# Fitting a nanobody to a helix-turn-helix protein

A tyrosine on a helix, with several arginines nearby, marks this site on the target, a helix-turn-helix domain-containing protein from Coriobacteriia. The binder is a 126-residue nanobody.

Target sequence: MGEATTTETKSLRSMSELVTVRQVADCLPISRATIYNLIKDGKLKAVRVRGRMLLLNRDEVCAYFGL

Starting nanobody: QVQLQESGGGLVQAGGSLRLSCAASGGSISSYIMAWFRQAPGKAREFAAGISRSGGTTDYEDSVKGRFTISRDNAKNTMYLQMNSLKPEDTAVYYCAANDADDDYPTPIEGLYAYWGKGTQVTVSS

Backbone model:
């Protein structure tokens, strides 16, 4: 029941405007490794907060994955 | 403020092995995600391997998977990189890096590592 393709998958669109990598991974059937590599390769934009975490725009992530 | 020092680099023939160490002082590594980055001549520095705080999660660049093993011993305040089946393209300066990042995932993103060693040279001859 934990996969993003199930009816129990938390909707990314219902989250705040800014989301963490963990929050994206919890909502979608993609690994944290994949998300970090997309950010590293410039395919997803993220803002670094005090060098400790990355925040992504929820709407940009949804657009990238066709949600 | 943690300080990191790499050791174990050197010259080795292709097919050989080396074990790198990253010793920390001025703080405990138990709170840090850690990684090895490497910089080959004429290239940008790139992620090689990373490890979570406890060592329970690791990640590797595709080109080193199966040949390199990252590990850590928090009690000895040291991280390691075991490098086997070395190839000439593994020639690089290897850097250890650390951060107390909010996410306990050993990210390949260079900018999320706050603390860096000075590097150790690894040269693999054919």
């Amino acid at each position: 029941m934990g996969e993003a393709t199930t009816t129990e998958t938390k909707s990314l669109r219902s989250m705040s405007e800014l989301v963490t990598v963990r929050q994206v991974a919890d909502c979608l059937p993609i690994s944290r490794a994949t998300i970090y590599n997309l950010i590293k390769d410039g395919k997803l934009k993220a803002v670094r907060v005090r060098g400790r975490m990355l925040l992504l725009n929820r709407d940009e992530v949804c657009a990238y994955f066709g949600l | 403020q943690v300080q990191l020092q790499e050791s174990g680099g050197g010259l080795v023939q292709a097919g050989g092995s080396l074990r790198l160490s990253c010793a920390a002082s001025g703080g405990s590594i138990s709170s840090y995600i850690m990684a090895w980055f490497r910089q080959a001549p004429g290239k940008a520095r790139e992620f090689a391997a990373g490890i979570s705080r406890s060592g329970g999660t690791t990640d590797y660049e595709d080109s080193v998977k199966g040949r390199f093993t990252i590990s850590r011993d928090n009690a000895k305040n040291t991280m390691y990189l075991q490098m086997n089946s070395l190839k000439p393209e593994d020639t690089a300066v290897y850097y250890c890096a650390a951060n107390d990042a909010d996410d306990d995932y050993p990210t390949p993103i260079e900018g999320l590592y706050a603390y860096w060693g000075k590097g150790t040279q690894v040269t693999v001859s054919s």

Every structure and outcome here is a computed prediction, with nothing measured in a lab. Numbering runs sequentially along each chain, and mutations lie in the binder's CDR3 loop unless noted.

## CDR3 across helix and strand

Imagine the starting design with D102I, Y105L and G111F. How does its affinity compare?

Predicted affinity is far lower. Originally, D102 pairs backbones with target R52, Y105 rests against target R32, A33 and Y36, and G111 grazes target R48. The variant cannot be placed reliably, and no single mutation can be blamed.

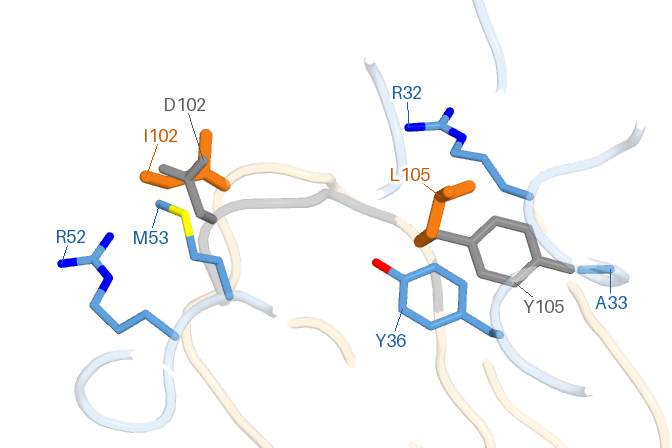
Y105L and D102I overlaid on the earlier pose near target Y36 and R52, with old side chains gray, new ones orange and target residues blue. Only one of the repeated predictions is pictured each time, with dashes for its possible hydrogen bonds; some don't hold up in repeat predictions, and the text doesn't count them.

After D100Q, D102L and G111Q, how well does the nanobody bind?

Less well, the prediction says. Positions 100 and 102 lose their backbone hydrogen bonds to target R52, while 111 still skims target R48. Together, the mutations may loosen the loop from the strand.

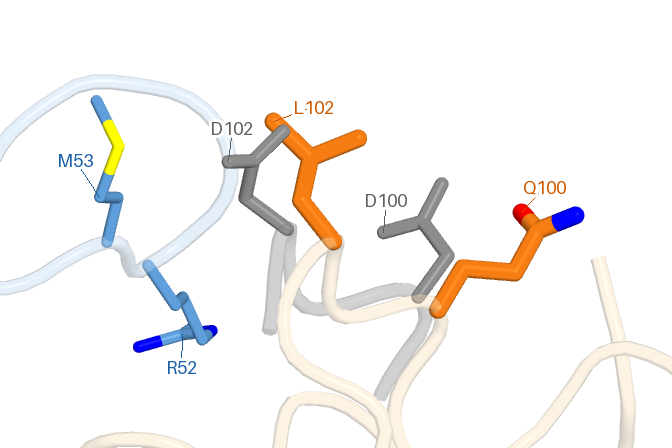
D102L and D100Q beside target R52 and M53.

Does A101H leave affinity intact?

Yes, predicted affinity is about the same. Alanine only brushes target R52, whereas histidine lies against it and hydrogen-bonds to its backbone and to target Y36. The cost of burying a polar ring may offset those gains. Alanine stays.

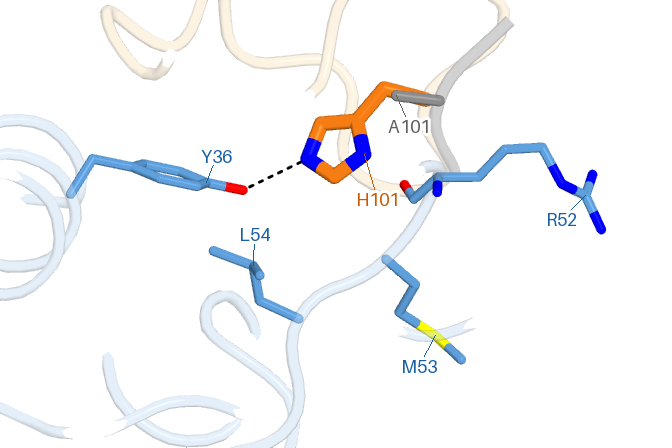
A101H among target Y36, R52 and M53.

Suppose the only change is Y105K. Where does affinity land?

Far lower, by prediction. The ring that covers target R32, A33 and Y36 is gone, and no dependable pose emerges. A flexible, positive lysine probably makes a poor neighbor for that arginine.

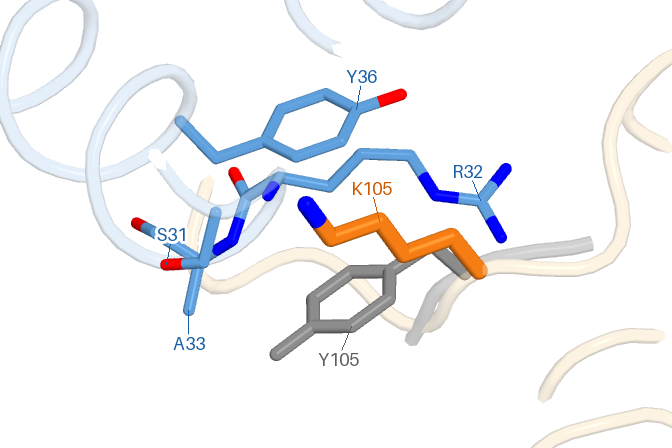
Y105K overlaid on the earlier pose, near target R32, A33 and Y36.

How well does the nanobody bind after A101F?

It is predicted to bind better, and becomes the running best. Where alanine hardly reaches target R52, phenylalanine nestles against Y36, R52 and M53. Filling this space with a nonpolar group appears to outweigh binder I109 losing contact with target Y36.

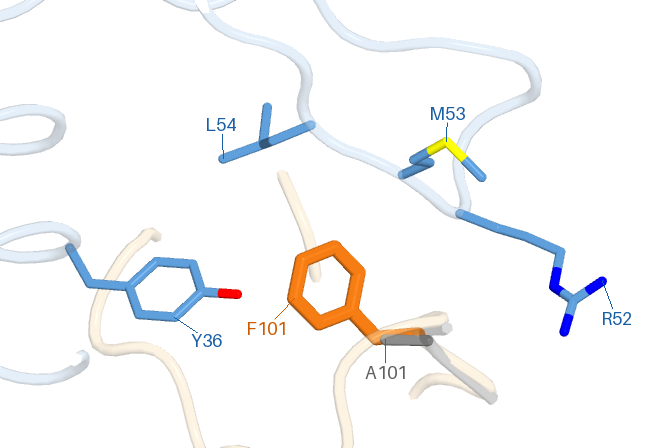
A101F with target Y36, R52 and M53.

## Along the target's strands

Does affinity hold with D102Y, G111S and A114D added?

Predicted affinity actually rises, and all three carry forward. Y102 keeps the backbone pairing with target R52 and the contact with M53, adding packing against target T20 and R52 and a hydrogen bond to V21's backbone. S111 preserves the backbone bond that glycine now makes to target R48, and D114 forms a salt bridge with that arginine where alanine has no lasting contact. This step cannot apportion the credit.

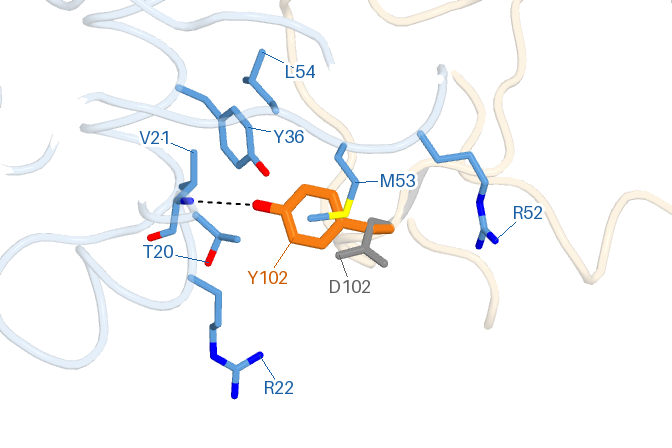
D102Y near target T20, V21, R52 and M53.

Picture the running best with F101L. How does affinity compare?

It is computed to be higher, so leucine is kept. Phenylalanine here touches target Y36, R52 and L54, while leucine lies against R48 and R52. The backbone bond to target R48 passes from binder S111 to L112, and binder Y102 lets go of target T20 and V21. A smaller nonpolar side chain may let the loop settle more comfortably.

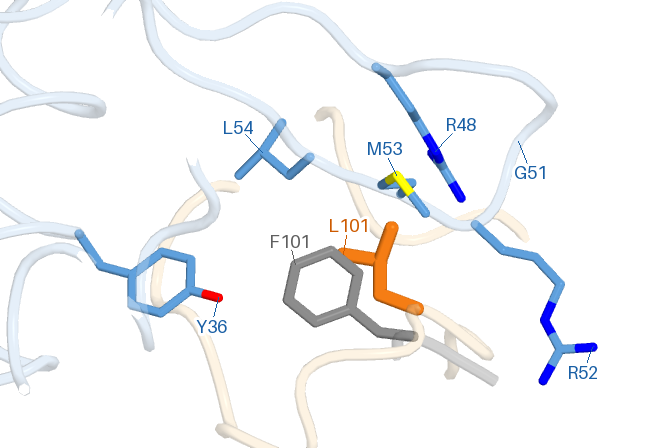
F101L among target Y36, R48, R52 and L54.

After S111Q, how does binding fare?

About as well as before, in the model. Both side chains merely graze target R48, so glutamine's extra length seems to add nothing. Serine remains.

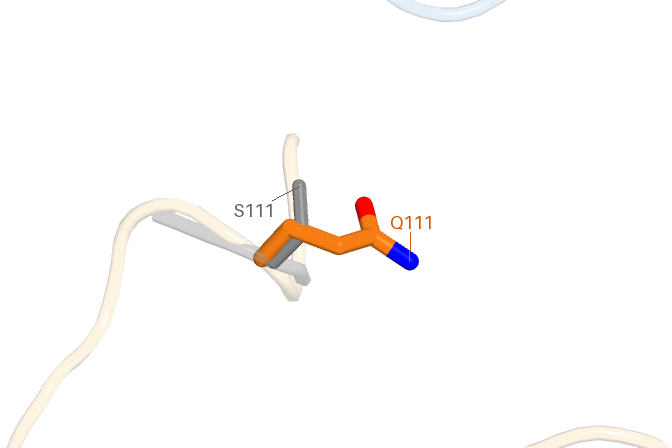
S111Q, with no target residue near enough to draw.

## The helical face

Does D103T preserve affinity?

No, predicted affinity drops sharply. Aspartate forms salt bridges with target R22 and R32 and a hydrogen bond with Y36. Threonine yields no trustworthy pose, plausibly because a neutral side chain cannot balance those arginines.

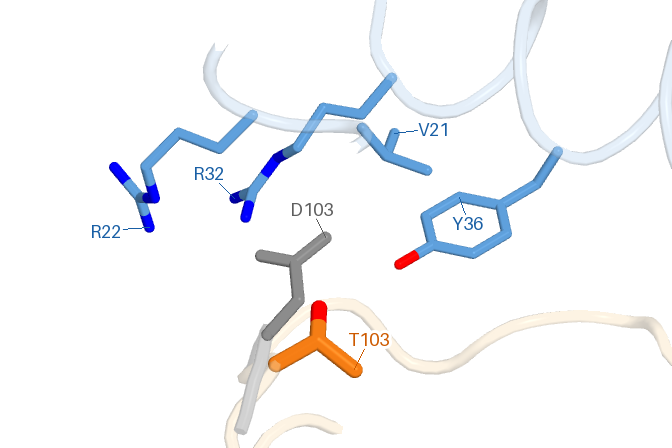
D103T overlaid on the earlier pose, near target R22, R32 and Y36.

Imagine a version differing only by Y105V. What happens to affinity?

It is predicted to be far lower. Valine still touches target R32 and Y36 but loses A33, while binder D103 gains packing against target Y36. A short, branched side chain apparently cannot replace a broad ring.

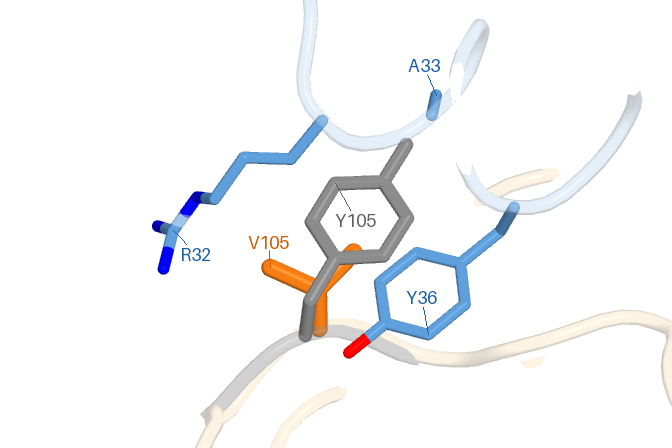
Y105V beside target R32, A33 and Y36.

## Around target Y36 and R48

How well does the nanobody bind after L101D, Y102D and P108H?

Much less well, according to the prediction. D101 trades packing against target R48 for a salt bridge. D102 keeps its backbone pairing and gains a salt bridge to target R52, but gives up packing against R52 and M53. H108 extends proline's contact with target K40 to Y36 and N37, while binder D100 loses its backbone bond and packing with target R52. New charge pairs may not repay the lost packing, though no mutation is isolated.

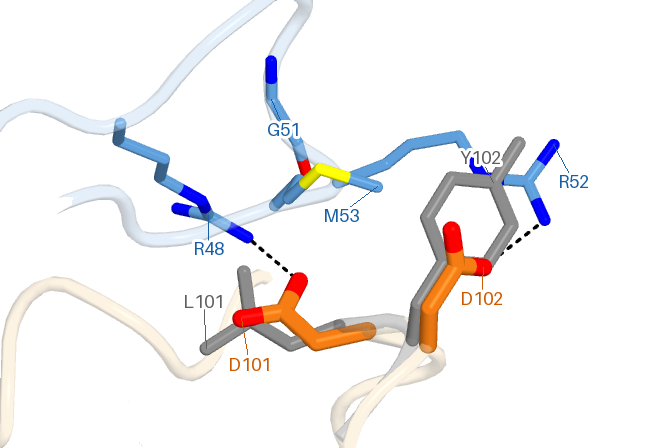
L101D and Y102D near target R48, R52 and M53.

Is affinity intact with L112F?

No, modelled affinity drops. Both residues touch target L54, but the backbone hydrogen bond to target R48 disappears. The bulkier ring may push the loop out of line.

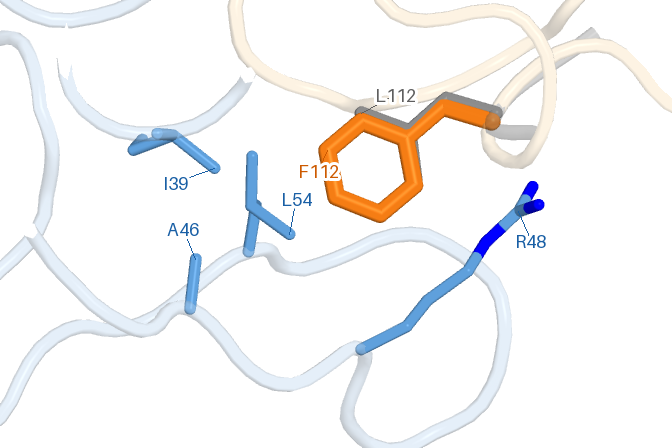
L112F with target I39, R48 and L54.

Take the running best with Y105F alone. How does affinity compare?

It is predicted to be roughly unchanged. Phenylalanine covers target R32, A33 and Y36 just as tyrosine does, suggesting that the ring matters more than the hydroxyl. Tyrosine is retained.

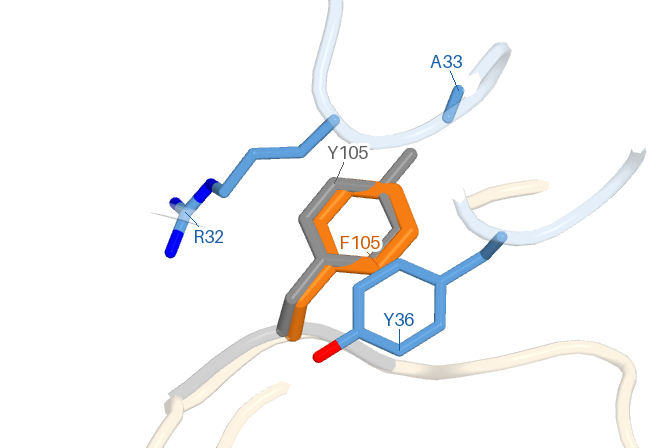
Y105F beside target R32, A33 and Y36.

After L101Y, how well does the design bind?

Less well, as computed. Tyrosine gives up leucine's contact with target R48, lies against Y36, R52, M53 and L54, and hydrogen-bonds to Y36. The backbone bond to target R48 returns from binder L112 to S111, echoing the arrangement with phenylalanine, which may be a poorer fit.

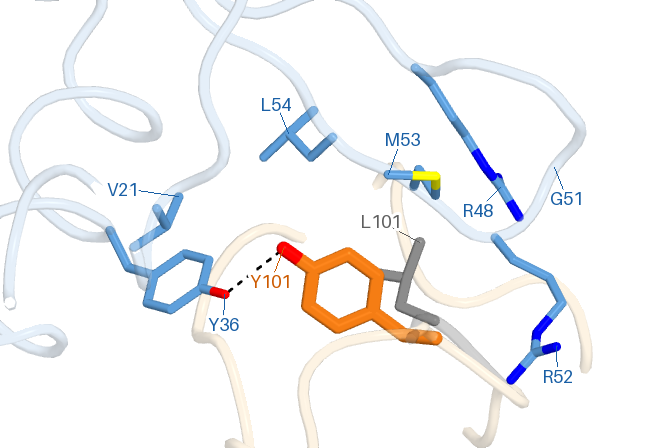
L101Y among target Y36, R48, R52 and L54.

## CDR2 and the neighboring loop

Imagine D59F in CDR2 together with L101Q and S111E. Where does affinity stand?

Far lower, in the prediction. F59 presses against target A33, which aspartate only skims. Q101 keeps contact with target R52 and hydrogen-bonds to Y36 but leaves R48, and E111 takes over binder L112's backbone bond to that arginine. Losing nonpolar leucine may contribute, but this step cannot separate the effects.

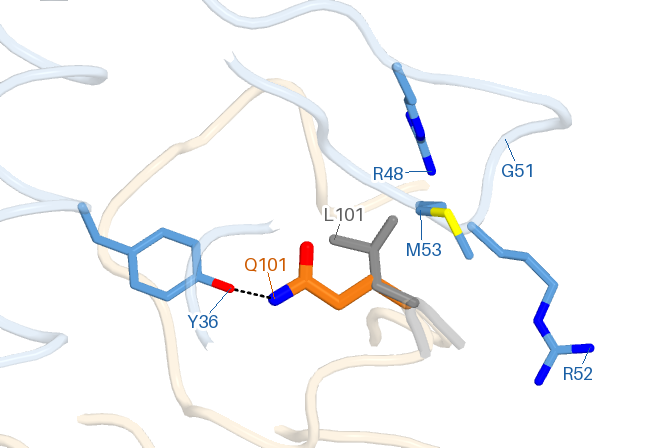
L101Q near target Y36, R48 and R52.

Does T57I, in CDR2, leave affinity intact?

Yes, predicted affinity holds. Threonine has no stable contact and isoleucine only brushes target R32, so the position seems peripheral. The mutation is not carried forward.

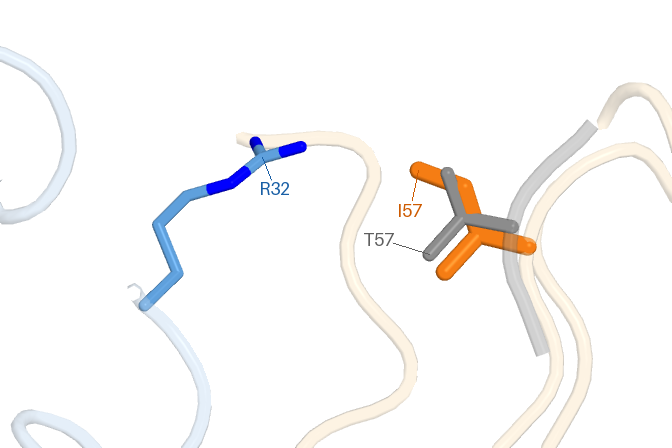
T57I beside target R32.

## The whole interface

The best design carries A101L, D102Y, G111S and A114D. It is predicted to bind far better than the starting nanobody, with a confidently modelled interface.

Final nanobody: QVQLQESGGGLVQAGGSLRLSCAASGGSISSYIMAWFRQAPGKAREFAAGISRSGGTTDYEDSVKGRFTISRDNAKNTMYLQMNSLKPEDTAVYYCAANDLYDDYPTPIESLYDYWGKGTQVTVSS

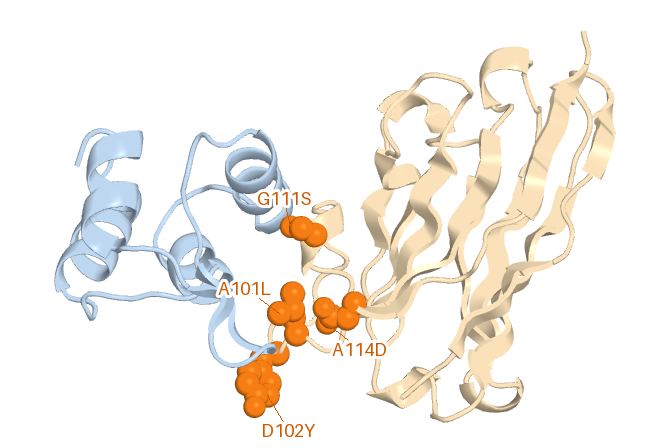
The final complex, with the target pale blue, the binder pale orange and side chains changed from the start as orange spheres.

What does this target want from a binder?

On the helical face, the predictions favor an acidic side chain at binder position 103, facing target R22 and R32, and an aromatic ring at 105. Binder T107, P108 and I109 add packing around target Y36, I39 and K40, though none is tested alone.

Along the strands, they favor leucine at binder positions 101 and 112, with backbone bonds from 100 and 102 to target R52 and from 112 to target R48. Binder Y102, S111 and D114 are favored as a group.

They argue against losing the charge at 103 or the ring at 105, and against swapping either leucine for an aromatic residue. Even among so many arginines, they give no support to adding acidic side chains at the expense of packing.